The site on this stress-response A/B barrel domain-containing protein from Hyphomicrobiales poses a problem of mixed chemistry. It is largely helical, with aromatic and aliphatic side chains lying among charged ones, so a binder must cover nonpolar surface without burying a charge that has no partner. The binder here is a nanobody of 126 residues. All structures and outcomes are computational predictions of binding, and none is measured.

Target sequence: MQHMAVFNLRYAPESSEEASFIKTIEYLGTLQGVKNYKVWRQTGAQADFAFAISMEFETVADFRSYMLNEDHLNFAYDKWYPHIRNSMDINLEEMTDKEVGRP

Starting nanobody: QVQLQESGGGLVQAGGSLRLSCAASGSISSNDLMGWYRQAPGKEREFVAGIIGDFIPKYADSVKGRFTISRDNAKNTVYLQMNSLKPEDTAVYYCAVTRYEDIPTNTEDAKEYDYWGQGTQVTVSS

A model of the two together, with the target as the first chain:
Amino acid sequence: MQHMAVFNLRYAPESSEEASFIKTIEYLGTLQGVKNYKVWRQTGAQADFAFAISMEFETVADFRSYMLNEDHLNFAYDKWYPHIRNSMDINLEEMTDKEVGRP
Amino acid sequence: QVQLQESGGGLVQAGGSLRLSCAASGSISSNDLMGWYRQAPGKEREFVAGIIGDFIPKYADSVKGRFTISRDNAKNTVYLQMNSLKPEDTAVYYCAVTRYEDIPTNTEDAKEYDYWGQGTQVTVSS
């Protein structure tokens, strides 16, 4: 399954605070169960969010374990939310071939 | 404007339990940071527990494993379940809130919070 967060920061674009935060969130990619961790910059015009992170989990149970993990919770509380202006979580599962009409 | 009203304090024997409640009124968002601080006589106000939304809790080391913070967004109420109480938990317990967009970089720093309740006394006898 795919977990994404799209977000804006409280800091000016290209500020040292922005760069520091982007470096800080690399930590999330080291947490147990996280696969294919990526940090993204928005390039679309008139988009609501400037940045994204994405990660994958083999199972829903692995994702739930990540969400409840104390290291994740402490990071979210101390290192994520104090710097976020606004964000949205996006949790996705791939649709089956049958659901999308593939043979 | 936010108003906070604590309840549930009282006198309890060591090892006992209490449940504190803090009802918020006014403009409150389900994602705002709500928390509990306590102040013993002659001491500074200290962080006990906080919760962002209804899912991201944090605890002071001194209460971890004994206290549980939770939030009922439908009632705009935060709870502190206090188990295995000790005499050193004796204090006035204060509820505090700050807006999601204003969460301070030092989330335990009481000076950074805008809205406070009047406090509820918790007394743990030995």

Residues are numbered sequentially along each chain, not by an antibody scheme. In the starting model, the nanobody's Leu33, Ile52, Ile56, Lys58 and Thr107 surround the target's Tyr77. Lys58 and framework Lys64 form salt bridges to the target's Asp78 and Glu70, respectively, while CDR3 residues 100, 101 and 103 make backbone hydrogen bonds with its Arg10. Each round alters the template, meaning the best design so far.

Round 1 puts asparagine in place of Lys58 and methionine in place of Pro104, and signals a large possible loss of affinity. No reliable pose emerges. Lys58 lies against the target's Tyr77 and pairs with Asp78, which a short, neutral asparagine is unlikely to reproduce. Pro104 only grazes the target's Pro82 but may constrain CDR3, so either change could be responsible.

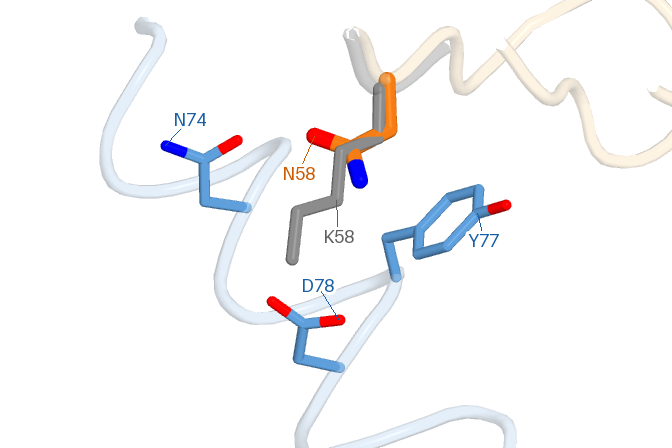
Asparagine at 58, overlaid on the template's pose near the target's Asn74, Tyr77 and Asp78, with the old side chain gray, the new one orange and target residues blue. These views use one predicted model apiece and draw its polar contacts as dashes; the description keeps to bonds found in a majority of the models.

Following round 2, with methionine in place of Pro104 and serine in place of Thr107, predicted binding is greatly reduced. The complex is too uncertain to yield new contacts. Thr107 touches the target's Tyr77 and hydrogen-bonds to Asp78; serine keeps the hydroxyl but lacks the methyl group. Because methionine at 104 also appears in round 1, it may contribute to both losses.

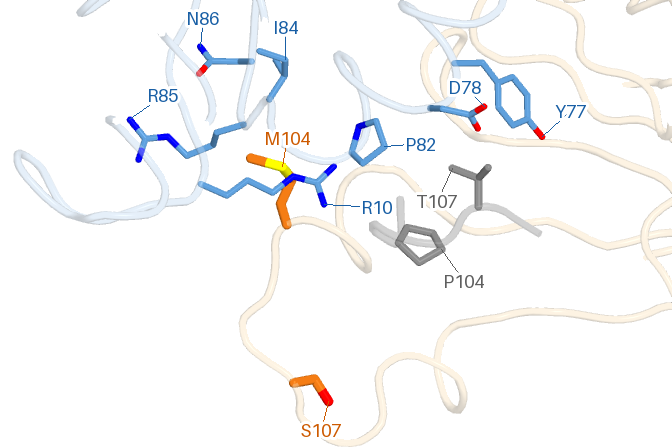
Serine at 107 and methionine at 104, overlaid on the template's pose near the target's Tyr77, Asp78 and Pro82.

Round 3, with tyrosine in place of Phe55 and glycine in place of Asp114, roughly matches the template in predicted binding. Either ring at 55 only brushes the target's Met67 and Leu73, and position 114 has no steady contact before or after, which may explain the tolerance. The nanobody's Tyr100 gains packing on the target's Ile84 without evident benefit. The template is unchanged.

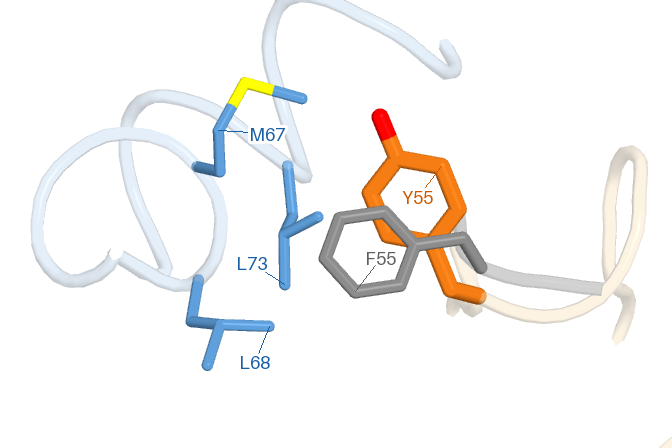
Tyrosine at 55 with the target's Met67, Leu68 and Leu73.

Compared with the template, round 4, carrying leucine in place of Ile52 and isoleucine in place of Lys58, shows a large predicted loss of affinity. The model cannot place it with confidence. Ile52 rests on the target's Tyr77 and Tyr81, and leucine branches at a different carbon, which could spoil that fit. Isoleucine at 58 offers no charge to Asp78.

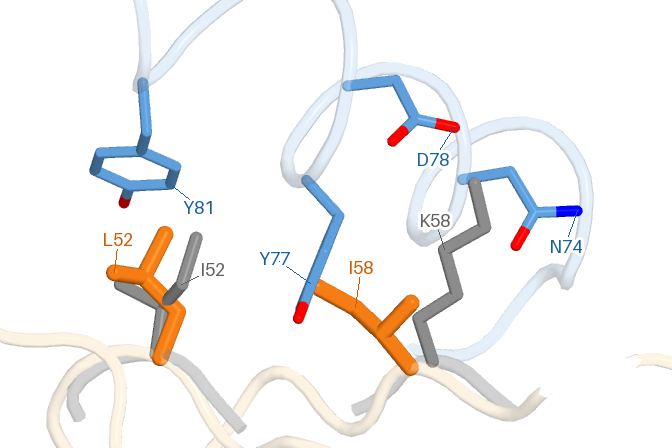
Isoleucine at 58 and leucine at 52, overlaid on the template's pose near the target's Tyr77, Asp78 and Tyr81.

Round 5 pairs phenylalanine in place of Ile52 with isoleucine in place of Lys58, and a steep fall in affinity is forecast. Again the pose is uncertain. A ring at 52 might stack with the target's tyrosines or crowd them, but the missing salt bridge to Asp78 could account for this round and the previous one alike.

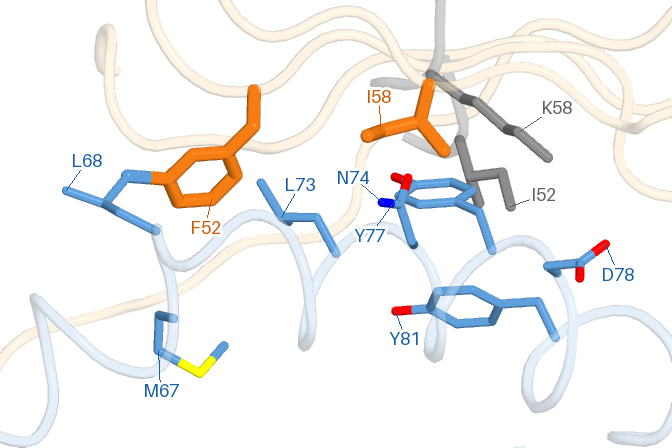
Isoleucine at 58 and phenylalanine at 52 with the target's Leu73, Tyr77, Asp78 and Tyr81.

With leucine in place of Ile51 and alanine in place of Thr105 in round 6, modelled binding is much weakened. No dependable pose results. Ile51 only skims the target's Tyr77, and Thr105 lightly touches Tyr11, Asp78, Pro82 and His83. Such marginal contacts do not explain the loss.

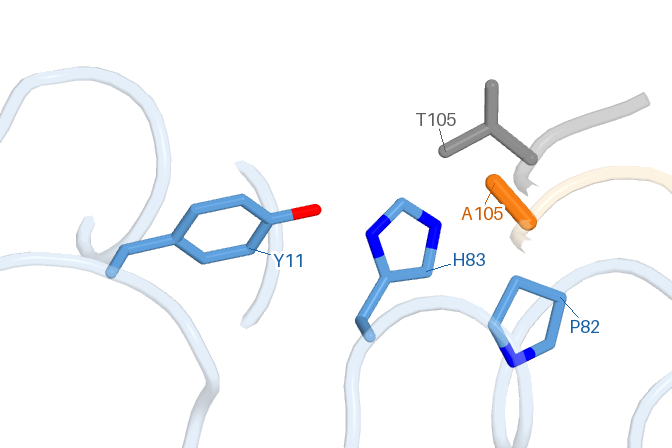
Alanine at 105, overlaid on the template's pose near the target's Tyr11, Pro82 and His83.

Round 7, with leucine in place of Lys58 and aspartate in place of Glu101, falls far short of the template in predicted binding. Its placement is unresolved. Glu101 makes a backbone hydrogen bond with the target's Arg10, which aspartate could in principle retain. Suspicion therefore falls on losing the partner for Asp78, although no variant changes Lys58 alone.

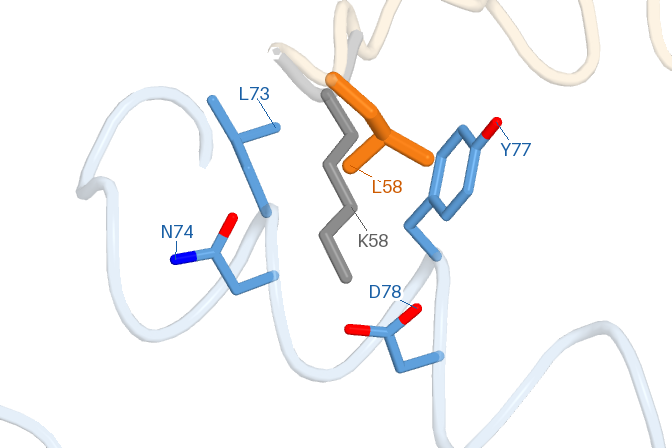
Leucine at 58, overlaid on the template's pose near the target's Asn74, Tyr77 and Asp78.

Relative to the template, round 8, bearing phenylalanine in place of Tyr100 and leucine in place of Thr105, shows a predicted gain in affinity. Phe100 gives up the tyrosine's hydrogen bond to the target's Ser87, keeps the backbone bond with Arg10 and the packing on Tyr81, and adds packing on Ile84. Leu105 grazes the same residues as the threonine. Shedding hydroxyls may make this partly nonpolar patch easier to bury, but neither change can be credited alone. Both enter the template.

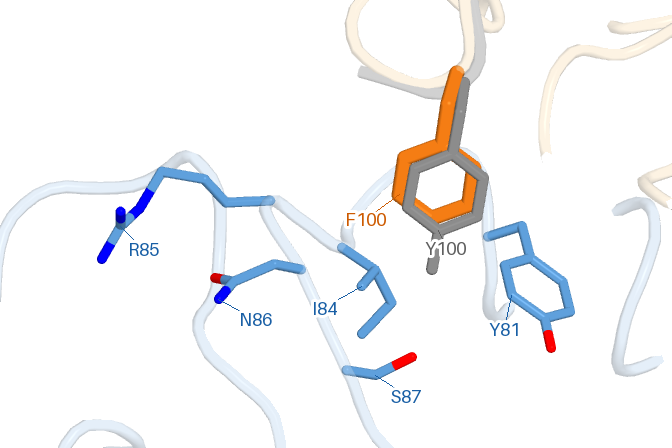
Phenylalanine at 100 with the target's Tyr81, Ile84 and Ser87.

Round 9 introduces phenylalanine in place of Ser29 and leucine in place of Phe55, and points to a large possible drop in affinity. The model settles on no pose. Ser29 has no steady target contact and Phe55 only brushes the target's Leu73, so the contacts leave the result unexplained.

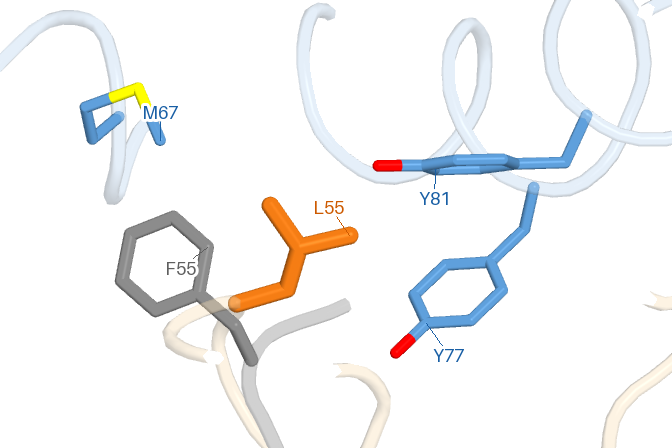
Leucine at 55 with the target's Met67, Tyr77 and Tyr81.

After round 10 places lysine at Phe55 and histidine at Ile56, expected binding is sharply reduced. No trustworthy complex is obtained. Ile56 sits against the target's Ala76, Tyr77 and Tyr81, and Phe55 lies near Leu73. A polar ring and a charge plausibly suit this hydrophobic surface poorly.

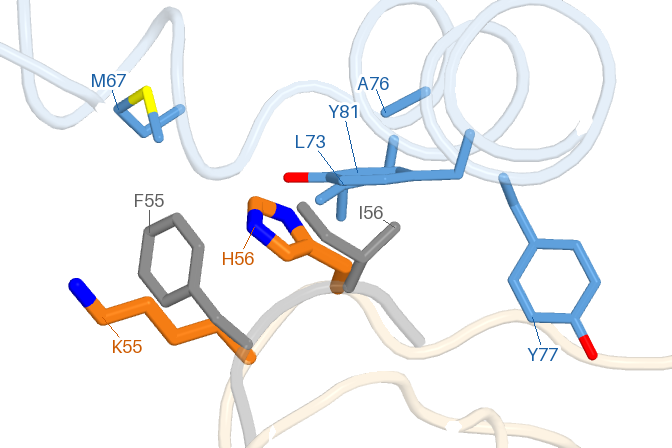
Histidine at 56 and lysine at 55, overlaid on the template's pose near the target's Leu73, Ala76, Tyr77 and Tyr81.

Round 11, with isoleucine in place of Phe100 and glutamine in place of Ile103, ranks far below the template in predicted binding. The new contacts cannot be read reliably. Phe100 covers the target's Tyr81 and Ile84, while Ile103 covers Pro82. Losing the flat ring or making 103 polar could loosen this packing and unsettle the backbone bonds both residues make with Arg10.

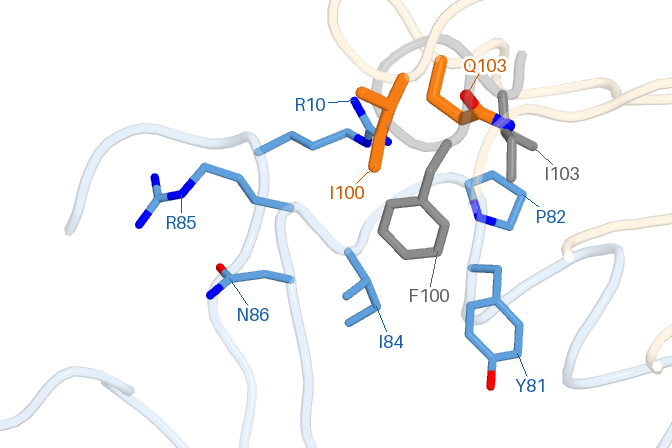
Isoleucine at 100 and glutamine at 103 with the target's Arg10, Tyr81, Pro82 and Ile84.

Against the template, round 12, with leucine in place of Phe100 and glutamate in place of Ile103, shows a large computed loss of affinity. It too lacks a credible pose. Glutamate might pair with the target's Arg10, but it replaces the hydrocarbon resting on Pro82. As in round 11, the ring and the nonpolar side chain disappear together, so their contributions cannot be separated.

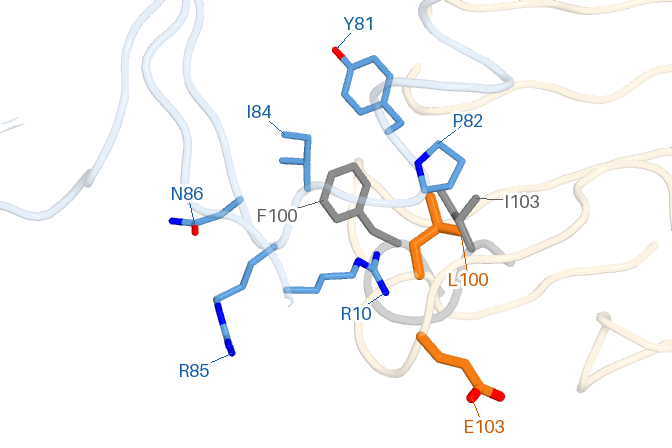
Leucine at 100 and glutamate at 103 with the target's Arg10, Tyr81, Pro82 and Ile84.

Round 13 sets leucine in place of Gly50 and tyrosine in place of Asp102, and the prediction indicates a major loss of affinity. The binding mode is left undefined. Gly50 just reaches the target's Tyr77, and Asp102 just reaches Arg10. A side chain at 50 might crowd the tyrosine, and removing the acid might weaken attraction to the arginine, but such light contacts support only conjecture.

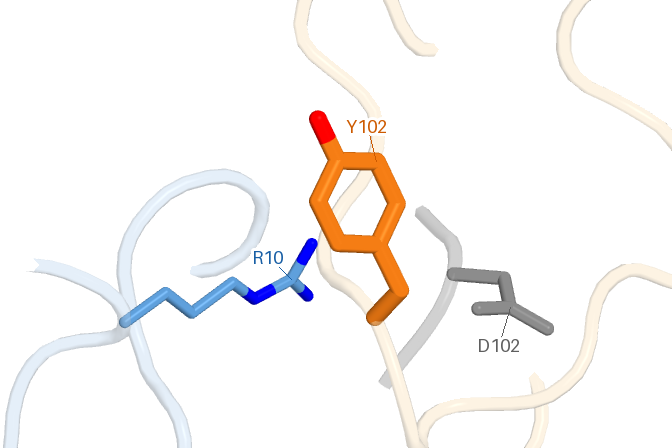
Tyrosine at 102, overlaid on the template's pose near the target's Arg10.

Following round 14, with threonine in place of Ile52 and asparagine in place of Pro104, predicted binding is greatly diminished. No firm pose is found. Threonine is branched like isoleucine but would offer less hydrocarbon to the target's Tyr77 and Tyr81. Asparagine, like methionine earlier, removes the proline's backbone constraint near the target's Pro82.

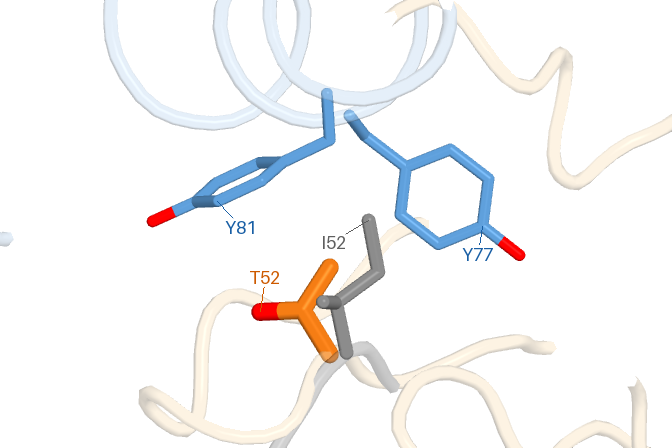
Threonine at 52, overlaid on the template's pose near the target's Tyr77 and Tyr81.

Round 15, with leucine in place of Ile56 and valine in place of Leu105, trails the template by a wide margin in modelled binding. Its pose is in doubt. Ile56 fits against the target's Ala76, Tyr77 and Tyr81, whereas Leu105 is only a glancing neighbour of Pro82 and nearby residues. Both replacements remain hydrophobic, suggesting that shape or reach matters at one position or both.

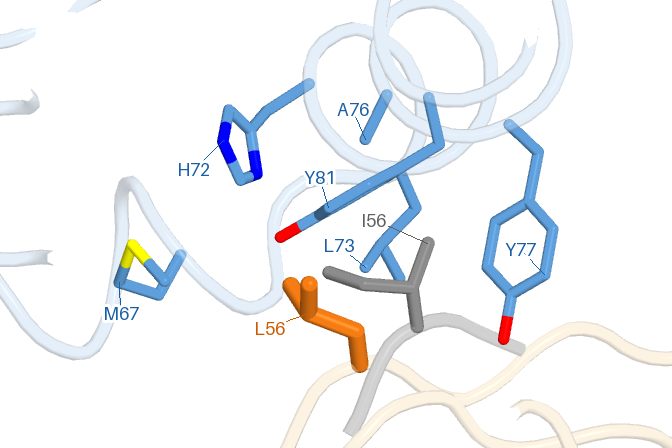
Leucine at 56 with the target's Leu73, Ala76, Tyr77 and Tyr81.

In comparison with the template, round 16, carrying glutamine in place of Pro57 and histidine in place of Asp114, shows a predicted gain in affinity. Pro57 packs against the target's Leu73, whereas Gln57 only grazes Leu73, Asn74 and Tyr77. Meanwhile, the nanobody's Phe55 now settles onto the target's Leu68 and Leu73, perhaps because CDR2 is freer without the proline. Position 114 still has no steady contact, though an indirect effect cannot be excluded. Both changes are kept.

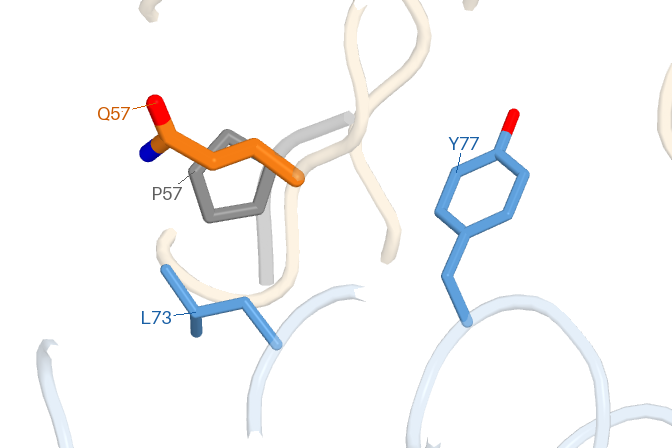
Glutamine at 57 with the target's Leu73 and Tyr77.

This design, carrying Gln57, Phe100, Leu105 and His114, is the best overall. Its predicted binding is far better than that of the starting nanobody, although the interface is modelled with only moderate confidence.

Final nanobody: QVQLQESGGGLVQAGGSLRLSCAASGSISSNDLMGWYRQAPGKEREFVAGIIGDFIQKYADSVKGRFTISRDNAKNTVYLQMNSLKPEDTAVYYCAVTRFEDIPLNTEDAKEYHYWGQGTQVTVSS

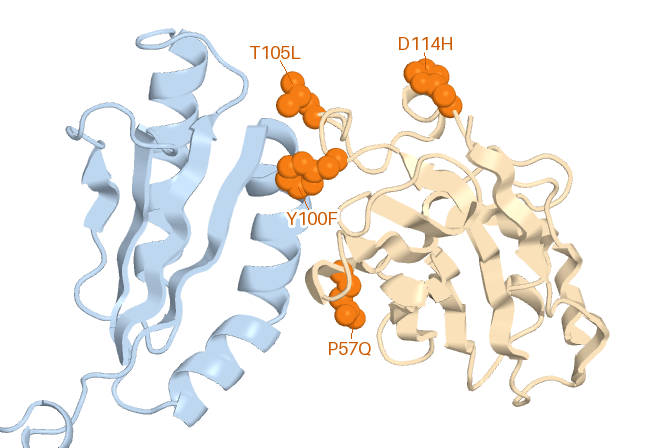
The final complex, with the target pale blue, the nanobody pale orange and the side chains that differ from the start shown as orange spheres.

The predictions favor a binder that encloses the target's Tyr77 and Tyr81 with closely fitted nonpolar side chains, notably Ile52 and Ile56, supported at Tyr77 by Leu33 and Phe47. They favor Lys58 and Thr107 as partners for the target's Asp78, and Lys64 opposite Glu70. An aromatic ring at 55, accompanied by Gln57, covers the target's Met67, Leu68 and Leu73. In CDR3, the preferred arrangement has Phe100 on the target's Tyr81 and Ile84, Ile103 and Leu105 on Pro82, and an intact set of backbone hydrogen bonds with Arg10.

Because every change comes paired with another, the cautions are inferences. The predictions argue against removing the charge at 58, replacing Pro104, losing the ring at 55 or 100, and putting polar groups at 52, 56 or 103. Even swaps between aliphatic residues appear risky in CDR2. The nanobody's Glu108 also lies close to the like-charged Asp78 of the target, a possible repulsion that remains untested.